The target is bacterial 50S ribosomal protein L17.

Target sequence: MRHQRRKRVNLNRGRRIGVFTSLLKGLVDNGRVVASEARIRQVQRTAEKLITLAKAKDLAGQRRIISVLKDQELTRKLVNEIAPRYAERPGGYTRLLKLPPREGDGCPLALLVFLP

Starting minibinder sequence: MTPLEAVEKDLKAGDPKALRRSLRNLAAYLKANGESNEVYAQIIARLPIESEELLEIAVQVSKEAFQ

Backbone model:
Amino acid sequence: MRHQRRKRVNLNRGRRIGVFTSLLKGLVDNGRVVASEARIRQVQRTAEKLITLAKAKDLAGQRRIISVLKDQELTRKLVNEIAPRYAERPGGYTRLLKLPPREGDGCPLALLVFLP
Amino acid sequence: MTPLEAVEKDLKAGDPKALRRSLRNLAAYLKANGESNEVYAQIIARLPIESEELLEIAVQVSKEAFQ
């Protein structure tokens, strides 16, 4: 039974990578994003790392952010508009809010937001 | 006025009591049309909610309407 769950999870690895990038872009673009709780926790870890990189305002960090977001305009927004809000904060730039499970499969959902 | 337009109006006014009512109406409308709680959440994610108090109301309405 456990191996069947693992095989099912891994069948769409390429599709999952694309969804992950789309979720990160949605967070940067709209300030909030909804997905499964498991995906939101992964997005949260990466989003927090990207904000820390953006605060440094150096070229290497910005290139790394672009490689993850695959979007120069959203990278500029993260570096110039979002990250400055957190200049005096060492971490904890986002909040995960639990939502009711998705109908059909009962998957736990969560909302990820930037802190004010 | 559509349920979504009412929510947008109440967000602009910043009135928590009015917003709770219009969000309940939006959730009820979505349920009546066979839409899932994820549709409600996607709408909340895109709305211009700028205060933590108003965001908490939107999350609470989700929990009460969709469980």
């Amino acid at each position: 039974m456990r191996h069947q769950r693992r095989k099912r999870v891994n069948l769409n690895r390429g599709r999952r990578i694309g969804v992950f990038t789309s979720l990160l872009k949605g967070l940067v673009d709209n300030g909030r994003v909804v997905a499964s709780e498991a995906r939101i926790r992964q997005v949260q870890r990466t989003a927090e790392k990207l904000i820390t990189l953006a605060k440094a305002k150096d070229l290497a960090g910005q290139r790394r952010i672009i490689s993850v977001l695959k979007d120069q305009e959203l990278t500029r927004k993260l570096v110039n508009e979002i990250a400055p809000r957190y200049a005096e904060r060492p971490g904890g730039y986002t909040r995960l809010l639990k939502l009711p499970p998705r109908e059909g499969d009962g998957c736990p959902l969560a909302l990820l937001v930037f802190l004010p | 006025m559509t349920p979504l337009e009412a929510v947008e109006k109440d967000l602009k006014a910043g009135d928590p009591k009015a917003l709770r009512r219009s969000l309940r109406n939006l959730a009820a409308y979505l349920k009546a049309n066979g839409e899932s709680n994820e549709v409600y959440a996607q709408i909340i994610a895109r709305l211009p909610i700028e205060s933590e108090e108003l965001l908490e109301i939107a999350v609470q309405v989700s929990k009460e309407a969709f469980q």

All structures and binding effects described here are computed predictions, and none has been measured.

In the first step, binder Ile49 to Lys, when placed in the starting design, unfavorably shifts predicted binding. The backbone of this loop isoleucine hydrogen-bonds to target Arg32. With lysine that bond disappears, as does the one from binder Ala45, and a positive charge sits near target Arg85. Repulsion is a likely cause, and the starting design remains the running best.

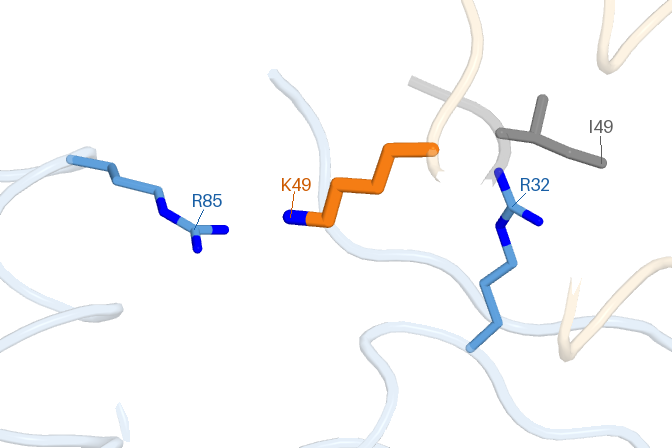
Binder Ile49 to Lys beside target Arg32 and Arg85, with the old side chain in gray, the new one in orange and target residues in blue. Each close-up shows one of several predicted models, with close polar atoms joined by dashes; the discussion ignores those that don't recur across predictions.

Consider binder Glu52 to Asp, Leu55 to Ala and Lys63 to Val, which together greatly worsen predicted binding. The original residues, all in helix 4, rest against the target: Glu52 at Pro116, Leu55 at Leu97 and Val113, and Lys63 at Pro100. The variant cannot be placed reliably on the target. Shortening all three may remove too much contact, but no single replacement can be blamed, and none is kept.

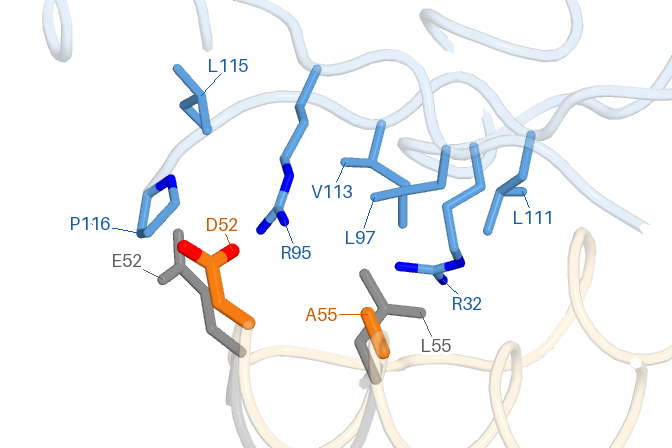
Binder Glu52 to Asp and Leu55 to Ala, with target residues including Leu97, Val113 and Pro116.

Put simply, binder Gln67 to Phe is expected to make the design stick less tightly. Either residue at the end of the chain only grazes target Pro100, so the contacts do not explain the loss. Gln67 stays.

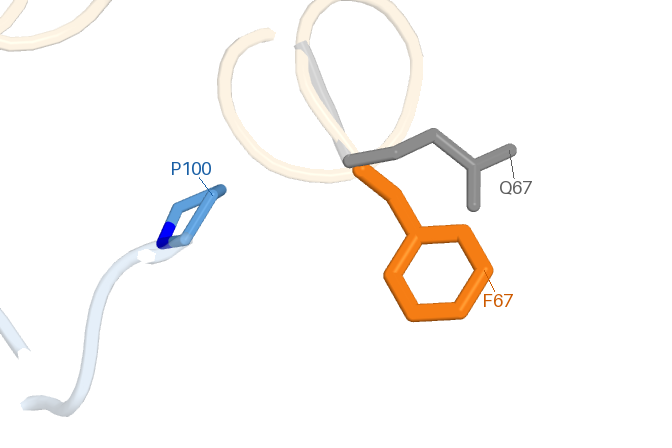
Binder Gln67 to Phe beside target Pro100.

Binder Ala41 to Gly, Ala45 to Asp and Glu52 to Gln, when placed in the running best, shift modelled binding sharply for the worse. In helix 3, Ala41 lies against target Val34, and Ala45 against target Arg32. The variant has no dependable bound structure. Glycine may loosen the helix, aspartate may be costly to bury, and glutamine removes a charge, but their effects cannot be separated. All are dropped.

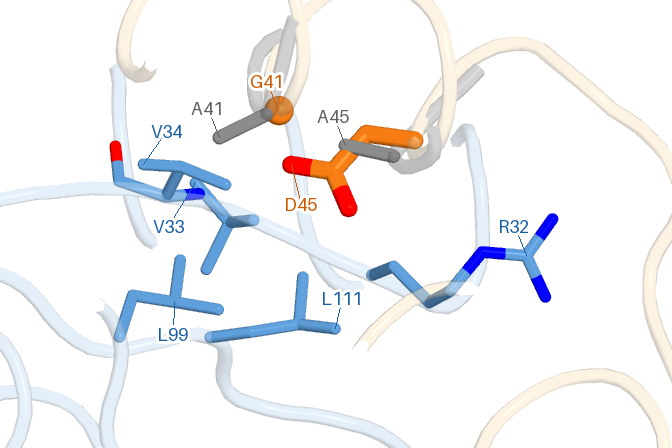
Binder Ala45 to Asp and Ala41 to Gly, laid onto the earlier design's pose, near target Arg32, Val33 and Val34.

Consider binder Lys63 to Glu, which tends to worsen predicted binding. Glutamate still meets target Pro100, as lysine does, but nearby binder Phe66 loses its contact with that proline. The charge reversal may disturb how the end of helix 4 sits, and lysine is retained.

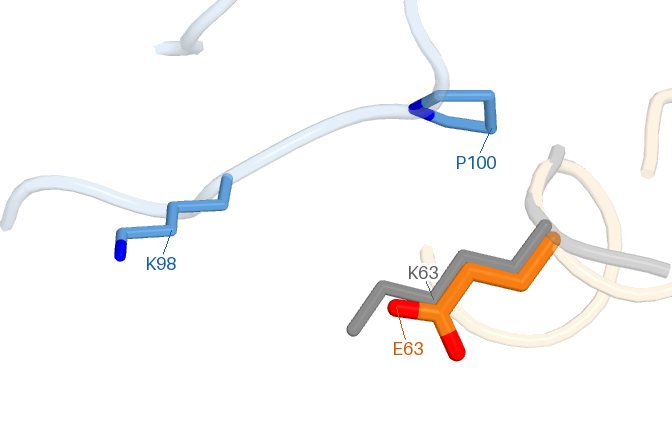
Binder Lys63 to Glu with target Lys98 and Pro100.

Put simply, binder Val59 to Ala is predicted to make the design stick far less tightly. This helix 4 valine only brushes target Leu97, Lys98, Leu99 and Leu111, yet with alanine no convincing complex emerges. Valine may fill space over this largely hydrophobic patch or support the binder's own fold, so light contact need not mean a residue is dispensable. Val59 stays.

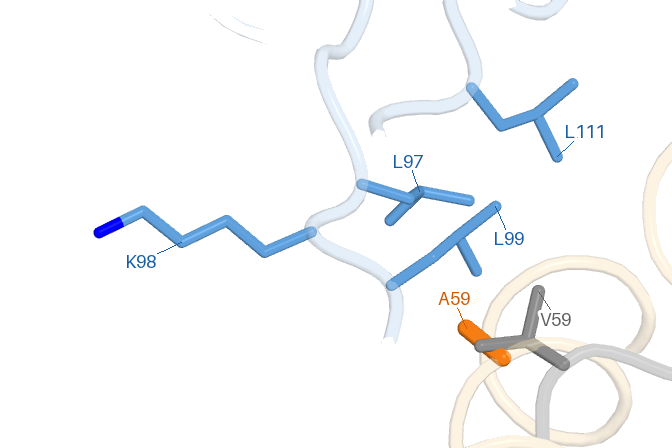
Binder Val59 to Ala with target Leu97, Lys98, Leu99 and Leu111.

Binder Glu56 to Asp, when placed in the running best, favorably shifts computed binding. Both acids form a salt bridge from helix 4 to target Arg95. Aspartate is one methylene shorter and may hold the same pairing with less flexibility to give up, though the contacts themselves show no difference. Asp56 joins the running best.

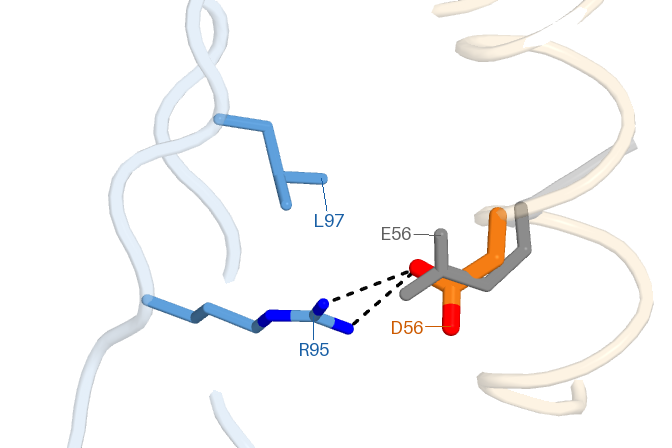
Binder Glu56 to Asp with target Arg95 and Leu97.

Consider binder Ala45 to Val, which tends to improve predicted binding. Alanine reaches only target Arg32. Valine keeps that contact and its backbone hydrogen bond while extending to target Asn30, Val33 and Val34. Its branched, nonpolar side chain probably fills room that alanine leaves between helix 3 and the target strand. Val45 is carried forward with Asp56.

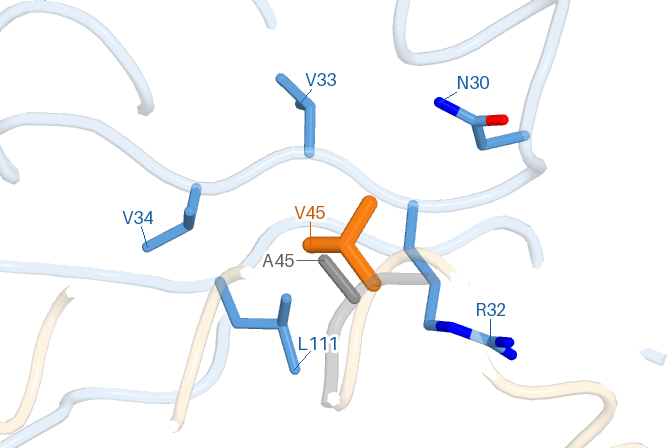
Binder Ala45 to Val with target Asn30, Arg32, Val33 and Val34.

Put simply, binder Ser62 to Met is expected to leave the design sticking about as before. From helix 4, serine scarcely reaches target Leu99 and Pro100, whereas methionine settles against both. Binder Asn37 also gains hydrogen bonds and packing with target Glu103. However, Asn37 loses its bond to the target Pro100 backbone, binder Val59 parts from target Leu97, and binder Phe66 parts from target Pro100. The gains and losses appear to cancel, and the replacement is not adopted in this step.

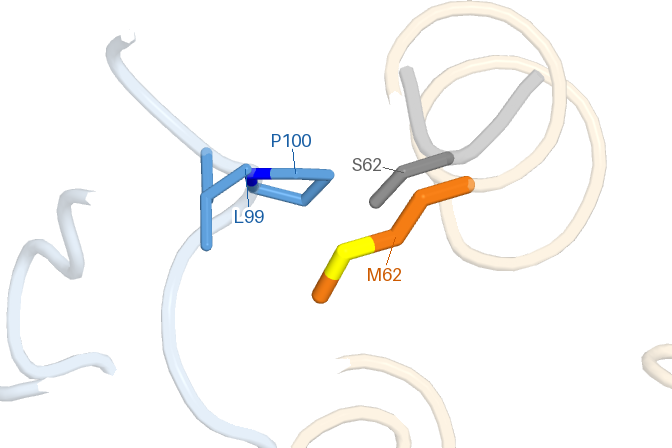
Binder Ser62 to Met with target Leu99 and Pro100.

Binder Leu55 to Tyr, Asp56 to Glu and Lys63 to Pro, when placed in the running best, shift predicted binding very unfavorably. No trustworthy bound arrangement is found. Tyrosine adds bulk where leucine meets target Leu97 and Val113, glutamate reverses an earlier gain, and proline may distort helix 4. Any of these could contribute, and the set is discarded.

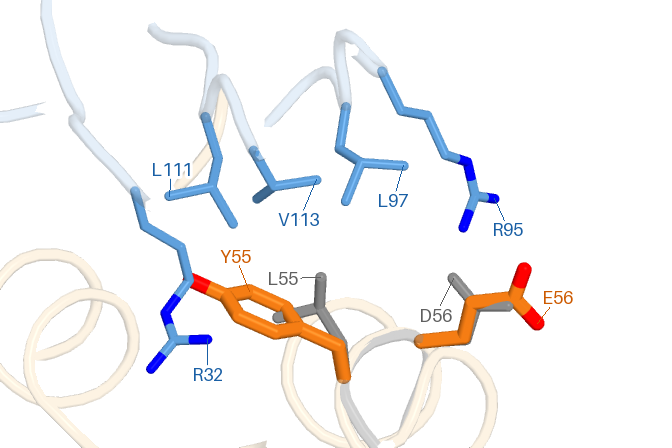
Binder Leu55 to Tyr and Asp56 to Glu, laid onto the earlier design's pose, near target Arg95, Leu97 and Val113.

Consider binder Ile44 to Val, which tends to leave modelled binding alone. Both residues hydrogen-bond to target Arg32 through the helix 3 backbone, which may be why trimming the side chain matters little. The running best keeps isoleucine.

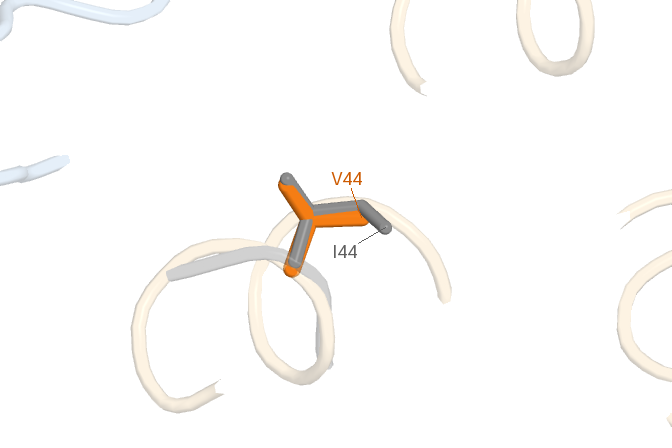
Binder Ile44 to Val, with no target residue near enough to be drawn.

Put simply, binder Glu52 to Ser, Leu55 to Met and Val59 to Ile are predicted to make the design stick much less tightly. In the running best, Glu52 forms a salt bridge with target Arg95 and leans on target Pro116, and serine hardly reaches either. Met55 keeps target Leu97 but trades Val113 for Arg32 and Leu111. Ile59 meets target Leu97 and Leu99 just as valine does, while binder Val45 loses target Asn30. The missing salt bridge is a plausible cause, although this step does not isolate it. None is kept.

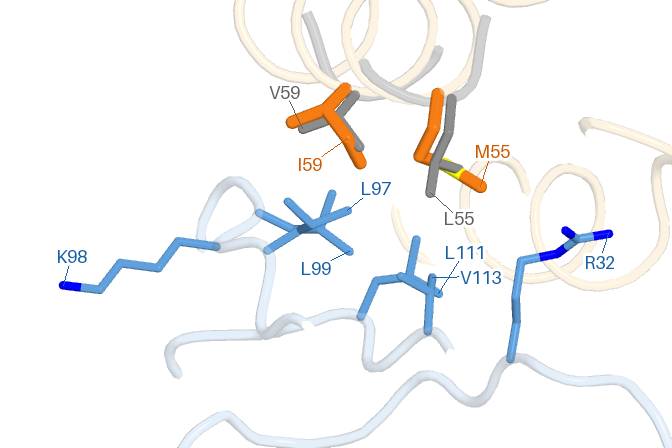
Binder Leu55 to Met and Val59 to Ile with target Arg32, Leu97, Leu99, Leu111 and Val113.

Binder Pro48 to Gln, when placed in the running best, unfavorably shifts expected binding. The loop proline only skims target Arg32, and glutamine adds a hydrogen bond to the backbone of target Asn30. In exchange, binder Ile44 and Val45 lose their backbone bonds to target Arg32, and Val45 leaves target Asn30. Proline's rigidity probably shapes the turn that presents these backbone groups, and it is retained.

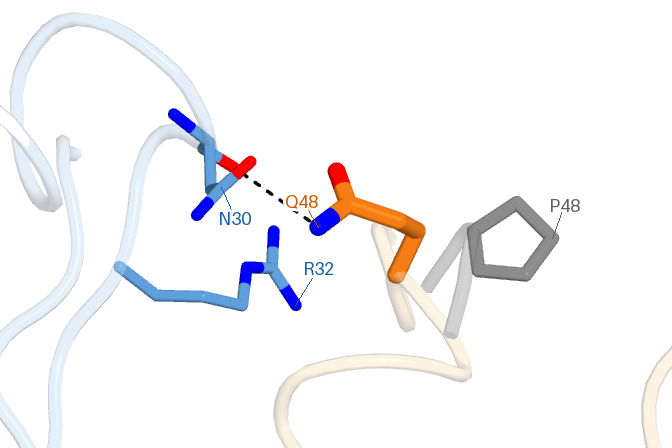
Binder Pro48 to Gln with target Asn30 and Arg32.

Consider binder Arg46 to Lys, which leaves predicted binding roughly unchanged. This helix 3 arginine makes glancing contact with target Asn30 and Arg32, and lysine with Asn30 alone. A swap that preserves charge at the rim of the interface seems to cost little. Arg46 stays.

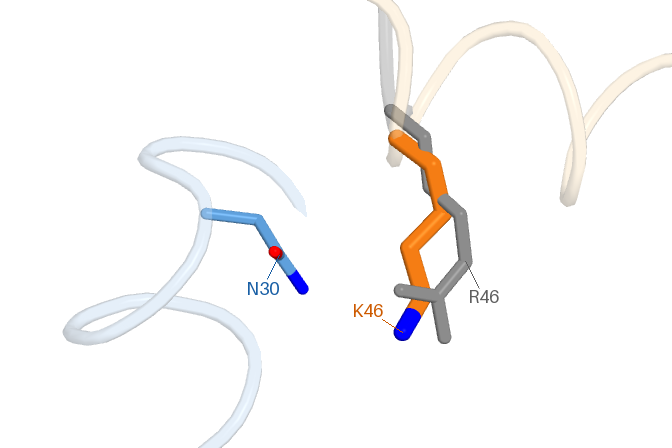
Binder Arg46 to Lys beside target Asn30.

Put simply, binder Leu55 to Tyr, this time alone, is expected to make the design stick far less tightly. Tyrosine keeps leucine's contacts with target Leu97 and Val113 and adds packing and a hydrogen bond with target Arg32, while binder Glu52 gains target Leu115. Yet binder Ile44 loses its backbone bond to target Arg32, and binder Val45 loses target Asn30. The large ring may disturb how that arginine meets helix 3, outweighing the added contacts. Leucine remains.

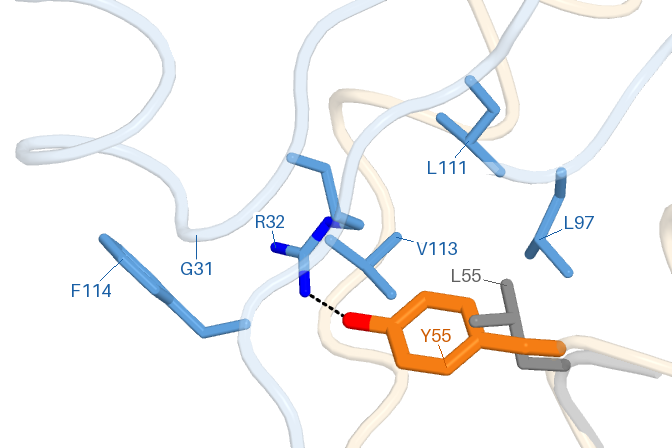
Binder Leu55 to Tyr with target Arg32, Leu97, Leu111 and Val113.

Binder Leu23 to Phe, Ser62 to Met and Phe66 to Tyr, when placed in the running best, favorably shift predicted binding. Position 23, in helix 2, has no lasting target contact with either residue. Met62 again covers target Leu99 and Pro100, and Tyr66 keeps phenylalanine's contact with target Pro100 while also reaching Glu103. Binder Asn37 again exchanges its bond to target Pro100 for bonds and packing with Glu103, and binder Leu55 loses target Leu97. Since Met62 alone is about neutral, the gain presumably needs Phe23, Tyr66 or both, perhaps working with methionine. All three are kept.

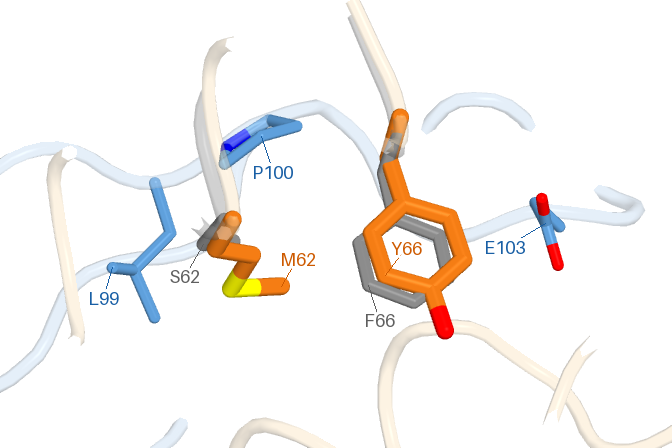
Binder Ser62 to Met and Phe66 to Tyr with target Leu99, Pro100 and Glu103.

The best design overall combines Leu23 to Phe, Ala45 to Val, Glu56 to Asp, Ser62 to Met and Phe66 to Tyr. Its predicted binding is far better than that of the starting design, and its interface is modelled with confidence.

Final sequence: MTPLEAVEKDLKAGDPKALRRSFRNLAAYLKANGESNEVYAQIIVRLPIESEELLDIAVQVMKEAYQ

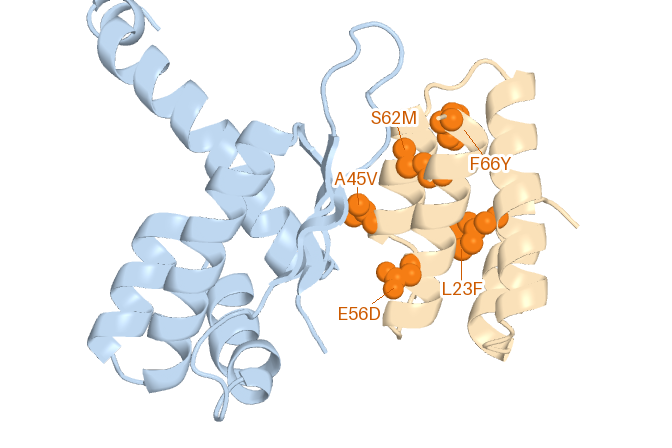
The final complex, with the target in pale blue, the binder in pale orange and side chains that differ from the start as orange spheres.

Against this target, the predictions favor a binder that holds target Arg32 through the backbone of positions 44, 45, 47 and 49, with Pro48 in the turn. Along binder helix 3, they favor compact nonpolar residues facing target Val34, with alanine at 41 and valine in preference to alanine at 45. Binder Asn37 bonds to the backbone of target Pro101 and Glu103, and binder Glu38 pairs with target Arg102, though neither is varied here.

Along binder helix 4, the predictions favor acids facing target Arg95, namely Glu52 and the shorter Asp56, and medium-sized aliphatic residues, Leu55 and Val59, over target Leu99, Leu111 and Val113. Binder Met62, Lys63 and Tyr66 gather around target Pro100, with Met62 and Tyr66 favored only as a set with Phe23. The binder changes to avoid are lysine at 49, glutamine at 48, a bulky tyrosine at 55, a small alanine at 59, glutamate at 63 and phenylalanine at 67, and more generally new contacts that come at the expense of the backbone bonds to target Arg32.